# Designing a minibinder against a CopC domain

A proline, its rigid ring set in a loop beside the target's strands, is the landmark of this site. The target is a CopC domain-containing protein from Marinobacterium, and the binder is a helical protein of 67 residues. All structures and outcomes here come from computed predictions, and real binding may differ.

Target sequence: MKTLKSIIAAGLIALSAPAIAHTDMMESHPMDGAMMMEPVKNVEMTFGMDVRLVNVRVIDSSNKPVSIGFSPMTEPAKNFSVPMPMLKPDTYKVDWTAMGEDGHKMTGSFQFMQH

Starting binder: NEEVEEWGKAFAKLLEKNPEEYEKLGEAFIKTVEEEPDADDEQAKEDKEIAKAMKSYLKEYRKKKNQ

The predicted pose of the binder on its target:
Amino acid sequence: MKTLKSIIAAGLIALSAPAIAHTDMMESHPMDGAMMMEPVKNVEMTFGMDVRLVNVRVIDSSNKPVSIGFSPMTEPAKNFSVPMPMLKPDTYKVDWTAMGEDGHKMTGSFQFMQH
Amino acid sequence: NEEVEEWGKAFAKLLEKNPEEYEKLGEAFIKTVEEEPDADDEQAKEDKEIAKAMKSYLKEYRKKKNQ
């Protein structure tokens, strides 16, 4: 039983290797394409591995950046919550840049609508 | 860009608290960005500005360390 636990742990690490580390493991709230009826106070992002979140940009439908108080290169984590200012009704694009512990850069984006 | 400036200040604080770690990570990020093909999207442009800010703060940190 103890060897099975060790094998499962090692197998999980192997299964979570670089092929999963790209954009496929990212989850967000708001979800990509979501229409949010309540005010979005935070944008939450989840990664399949520990990363450092280097940058987050929020852009409105007029291609204007939204000023946010993002603190970069936090401790490695899988989950991040980025506070938002009061968002007026609009479509927003969230661009993110993350870095793995080996220095590998990852980027992605998602959109949501604030009603 | 004001958000890149705030970003740079946060990096400088992290660098002061844990210089060995953030010096390495800063150098790795800068190298990755400088080796990327030029791209015209807004995300790539901002990542280049962040790399410039990191580079500037690393130079300033190294000057202080050598004093």

Each design mutates the reference, meaning the best binder so far, and is compared with it. Mutations are always in the binder.

## E21M

Q: Is this binder improved by E21M?

A: It appears not; predicted binding worsens greatly. Glu21, in binder helix 2, forms a salt bridge with the target's Arg52. With methionine, the model cannot place the binder reliably, which suggests that the starting pose leans on this charge pair.

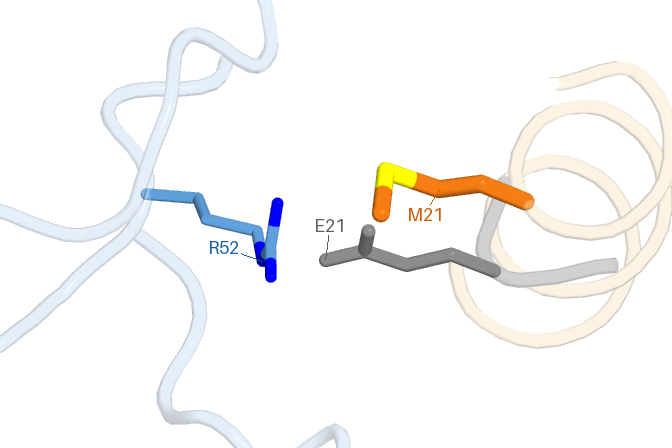
E21M overlaid on the reference pose near target Arg52, with the old side chain gray, the new one orange and target residues blue. Only one of the repeated predictions is pictured each time, with dashes for its possible hydrogen bonds; the text follows the consensus of the predictions, so the two can differ.

## Q43E and E46M

Q: Suppose someone swapped in Q43E and E46M. Would that be an upgrade for binding?

A: No, a large predicted downgrade, with no dependable pose. In helix 3, Gln43 lies against target Asp95 and Thr107 and hydrogen bonds to the backbone of Trp96 and Gly108. Glu46 hydrogen bonds to target Asn55 and pairs with Arg57. A new acid near Asp95 may be repelled, but either mutation could be responsible.

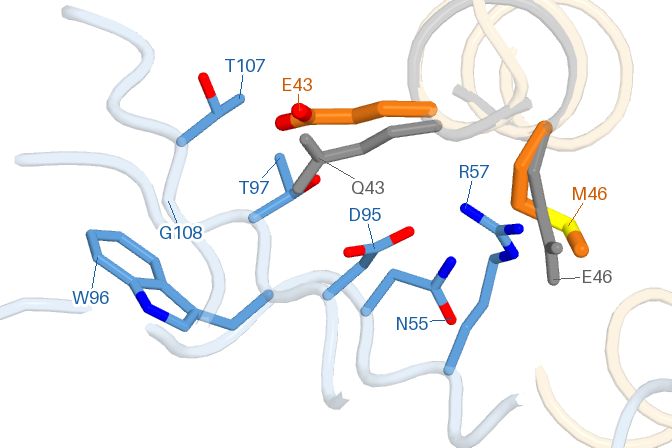
Q43E and E46M overlaid on the reference pose near target Asn55, Arg57, Asp95 and Trp96.

## E21W and E46Q

Q: Is binding to the target diminished in the E21W, E46Q variant?

A: Yes, predicted binding is sharply diminished, and the pose becomes uncertain. Neither new side chain is charged, so the salt bridges to target Arg52 and Arg57 cannot form. Their separate costs are unknown.

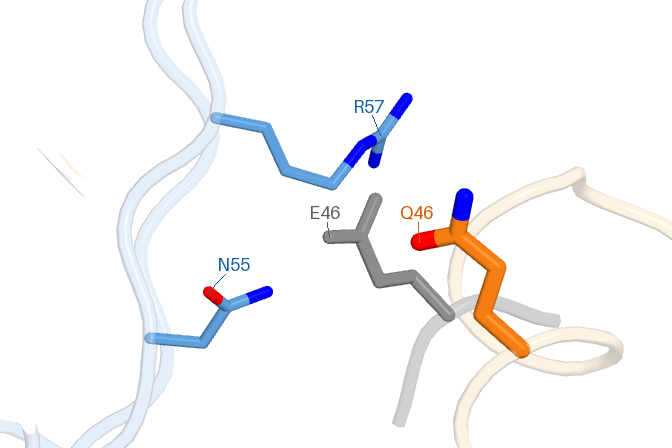
E46Q overlaid on the reference pose near target Asn55 and Arg57.

## E36R

Q: How would you characterise the binding outcome of E36R?

A: Severely impaired binding is predicted. Glu36, in a binder loop, forms a salt bridge with target Lys105. Arginine would set one positive charge against another, which plausibly explains why no convincing complex emerges.

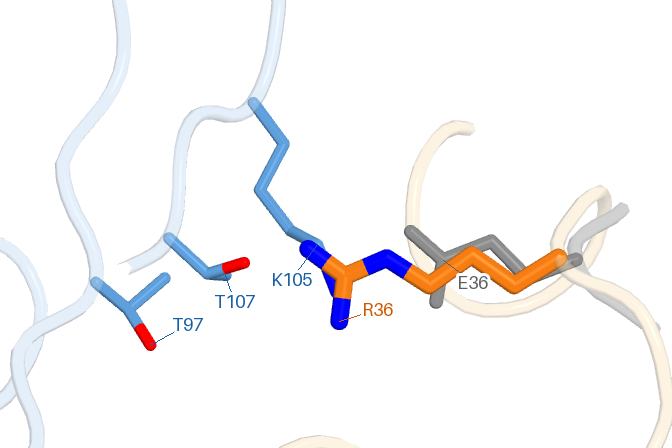
E36R overlaid on the reference pose near target Thr97, Lys105 and Thr107.

## D47T

Q: Does the D47T variant bind the target less or more tightly than the reference?

A: Far less tightly, according to the model, which finds no trustworthy pose. Asp47, in helix 3, hydrogen bonds to target Thr97 and also pairs with Lys105. Threonine can hydrogen bond but is neutral, so the charge probably matters.

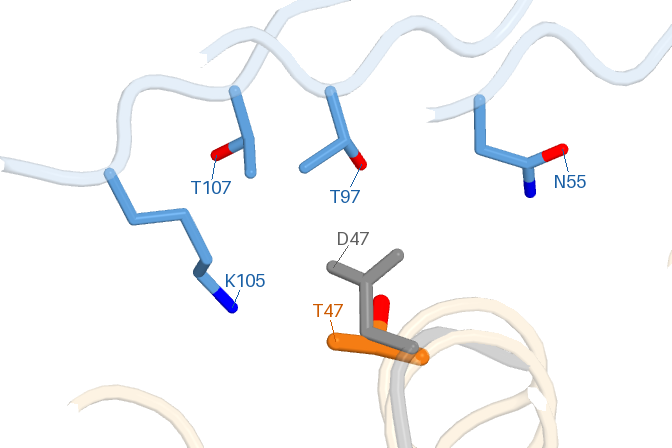
D47T overlaid on the reference pose near target Thr97 and Lys105.

## Y22F and E46S

Q: Is this binder improved by Y22F with E46S?

A: It appears not; predicted binding is much worse, and the placement is unresolved. Tyr22, in helix 2, rests on target Met73 and hydrogen bonds to its backbone and to Arg52. Phenylalanine lacks the hydroxyl for such bonds, while serine at 46 cannot form a salt bridge with Arg57. Either loss could count.

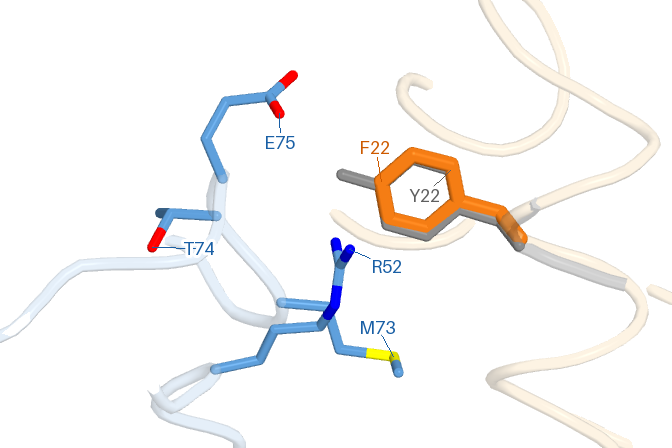
Y22F overlaid on the reference pose near target Arg52, Met73 and Thr74.

## E21A

Q: Suppose someone swapped in E21A. Would that be an upgrade for binding?

A: No, the prediction is a steep downgrade, with the binder's position left in doubt. Small alanine fails as methionine does, which points to the missing charge opposite target Arg52 more than to crowding.

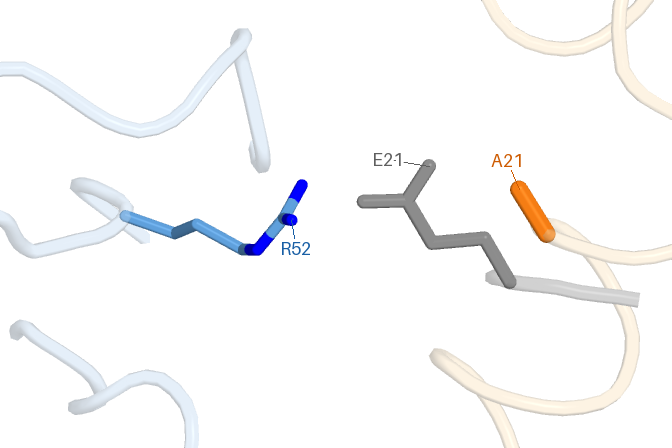
E21A overlaid on the reference pose near target Arg52.

## E21I and Q43L

Q: Is binding to the target diminished in the E21I, Q43L variant?

A: Yes, greatly diminished in the model, and no reliable pose remains. Isoleucine cannot pair with target Arg52, and leucine has no amide to offer the target's backbone. Other replacements of Glu21 are damaging alone, so this says little about Leu43.

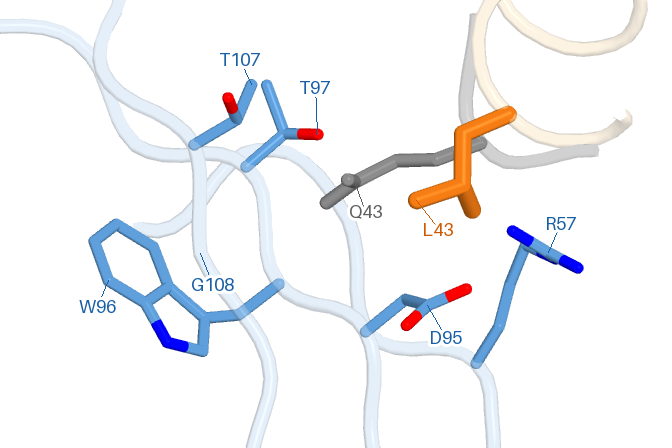
Q43L overlaid on the reference pose near target Asp95, Trp96, Thr107 and Gly108.

## E46D

Q: How would you characterise the binding outcome of E46D?

A: Predicted binding is essentially unchanged. The shorter acid keeps its contact and salt bridge with target Arg57 but gives up the hydrogen bond to Asn55, which therefore seems dispensable. The starting binder remains the reference.

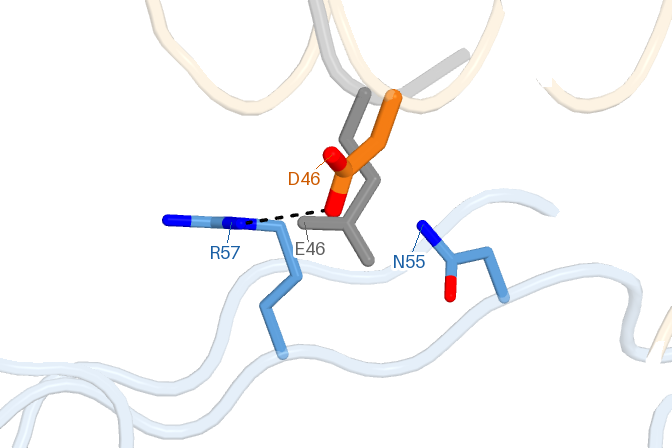
E46D beside target Asn55 and Arg57.

## W7Y and E46F

Q: Does the W7Y, E46F variant bind the target less or more tightly than the reference?

A: Far more tightly, by prediction, and it becomes the reference. In helix 1, Trp7 hydrogen bonds to the backbone of target Val54 and lies against Val54, Pro72 and Met73. The slimmer Tyr7 keeps that bond and Pro72, and now touches Asn55 and Phe70. Phe46 rests against target Arg57, as aromatic rings often do with arginine, while binder Glu3 takes over the salt bridge and also meets Pro65.

The interface shifts elsewhere too. Binder Leu14 moves from target Met73 to Pro72, Ala10 leaves Pro72, and Glu21 loses its bridge to Arg52, so that bridge seems to matter only in the starting arrangement. Neither mutation can be credited alone.

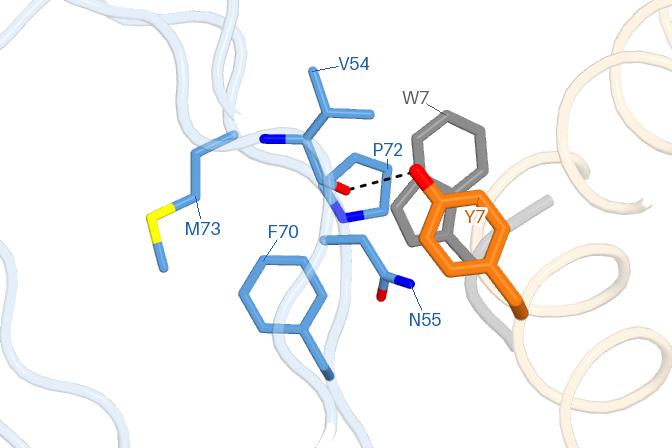
W7Y among target Val54, Asn55, Phe70, Pro72 and Met73.

## L14A

Q: Is this binder improved by L14A?

A: It appears not; expected binding falls sharply. Leu14, in helix 1, covers target Pro72, whereas alanine makes no lasting contact. Binder Phe29 also leaves target Lys105, though Gln43 gains a hydrogen bond to Thr97. The proline ring seems to need a nonpolar partner long enough to reach it.

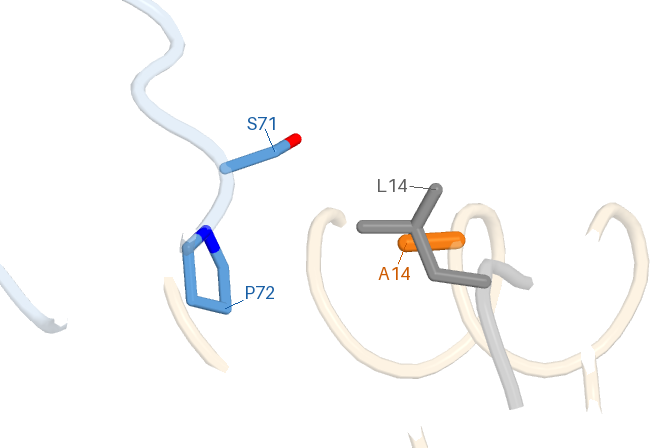
L14A beside target Ser71 and Pro72.

## Y7H and E36D

Q: Suppose someone swapped in Y7H and E36D. Would that be an upgrade for binding?

A: No, a major downgrade is predicted. His7 keeps the bond to target Val54 and touches Pro72, but loses Asn55 and Phe70. Asp36 still pairs with Lys105. Binder Leu14 and Leu25 come away from Pro72, and Thr32 loses its bond to the backbone of target Gly103. New contacts with target Ser71, Thr97 and Met99 evidently do not compensate. The smaller ring is a plausible cause, but it is not tested alone.

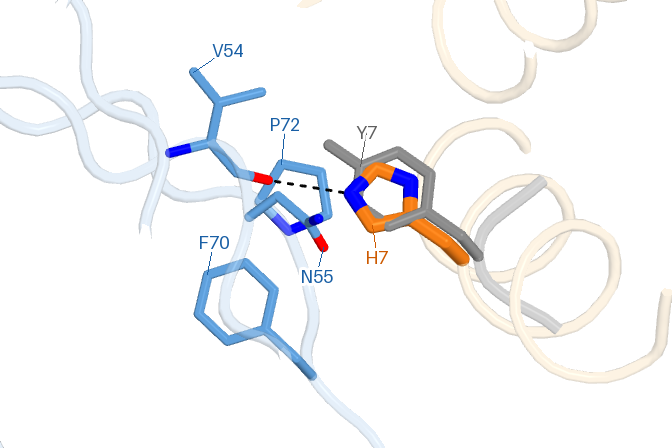
Y7H among target Val54, Asn55, Phe70 and Pro72.

## E3A and Q43A

Q: Is binding to the target diminished in the E3A, Q43A variant?

A: Yes, heavily diminished in the prediction, with no credible placement. Alanine can replace neither the salt bridge from Glu3, in helix 1, to target Arg57 nor the hydrogen bond from Gln43 to the backbone of Trp96. The blame cannot be divided between them.

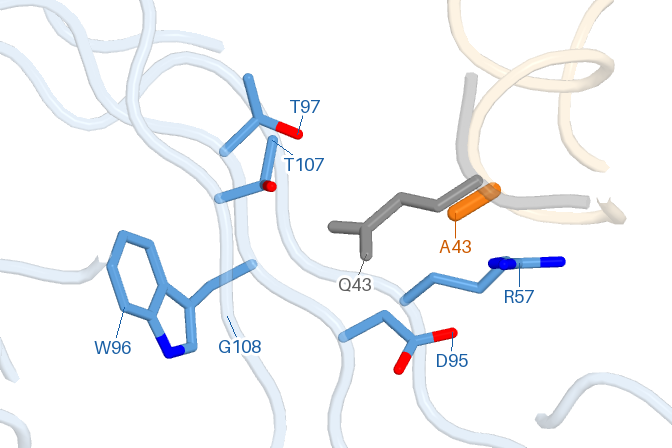
Q43A near target Asp95, Trp96 and Thr107.

## E3Q and A28V

Q: How would you characterise the binding outcome of E3Q with A28V?

A: Strongly impaired binding is expected, and the pose is unsettled. Glutamine keeps the shape of Glu3 but drops the charge facing target Arg57. Ala28, in helix 2, touches target Met99, where branched valine might crowd. Either could explain the result.

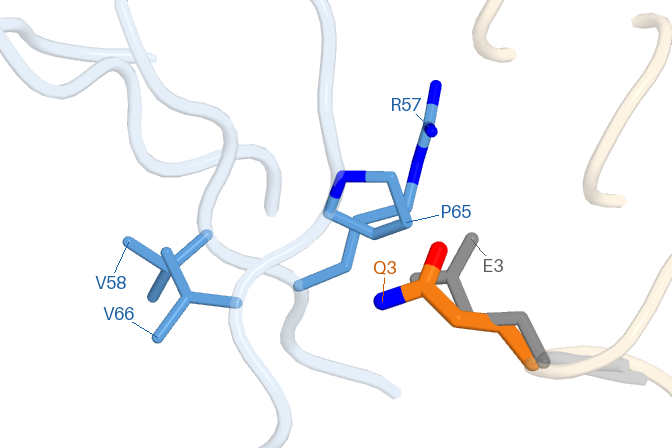
E3Q near target Arg57 and Pro65.

## A10N

Q: Does the A10N variant bind the target less or more tightly than the reference?

A: More tightly, the model predicts, and it becomes the reference, retaining Tyr7 and Phe46. Ala10, in helix 1, only grazes target Phe70 and Ser71. Asparagine reaches the backbone of Phe70 and hydrogen bonds to it, probably helping by satisfying a polar group on this loop.

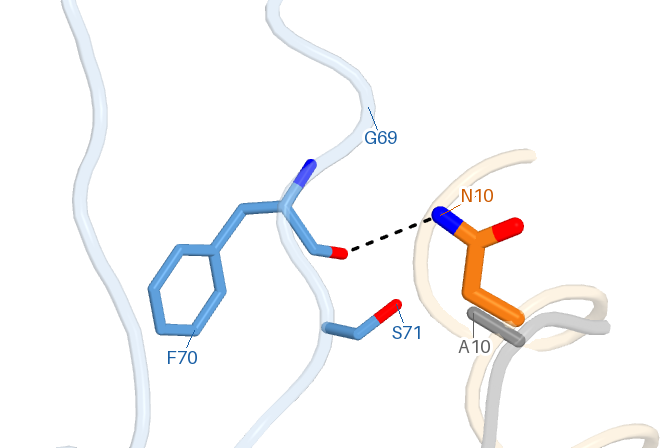
A10N beside target Gly69, Phe70 and Ser71.

## E3W

Q: Is this binder improved by E3W?

A: It appears not; predicted binding worsens. Tryptophan still touches target Arg57 and Pro65 and adds Asn55 and Val56, but the salt bridge is gone. Binder Asp47 also loses its close packing against target Lys105. Broader contact apparently does not make up for the charge.

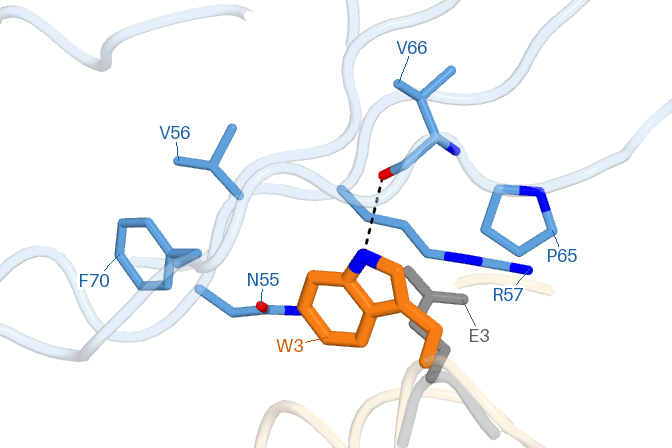
E3W among target Asn55, Val56, Arg57 and Pro65.

## The resulting binder

The best design carries W7Y, A10N and E46F. It is predicted to bind far better than the starting binder, and its interface is modelled with confidence.

Final binder: NEEVEEYGKNFAKLLEKNPEEYEKLGEAFIKTVEEEPDADDEQAKFDKEIAKAMKSYLKEYRKKKNQ

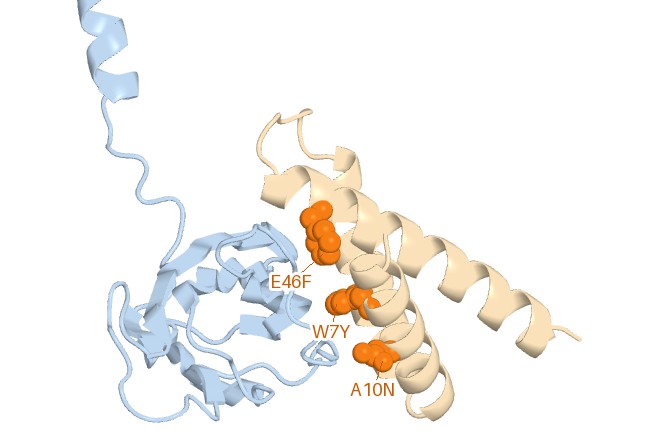
The whole final complex, with the target pale blue, the binder pale orange and side chains that differ from the start as orange spheres.

## What this target wants

The predictions favor nonpolar cover for target Pro72, supplied by binder Tyr7, Leu14, Tyr22 and Leu25. Binder Phe29 lies across target Val54, Thr97, Met99 and Lys105, although it is never varied.

They also favor acids facing the target's positive charges: binder Glu36 and Asp47 at Lys105, and Glu3 at Arg57. Position 46 can be acidic or, alongside Tyr7, aromatic. Glu21 appears important in the starting pose, but in the final one it rests on target Thr74 instead of pairing with Arg52.

Polar side chains that reach the target's backbone complete the interface: Tyr7 to Val54, Asn10 to Phe70, Tyr22 to Pro72, Thr32 to Gly103 and Gln43 to Trp96. Only the bond from Asn10 is backed by a mutation tested alone.

The predictions argue against putting a positive charge opposite target Lys105, shrinking binder Leu14, or removing an acid from a salt bridge without another to take its place.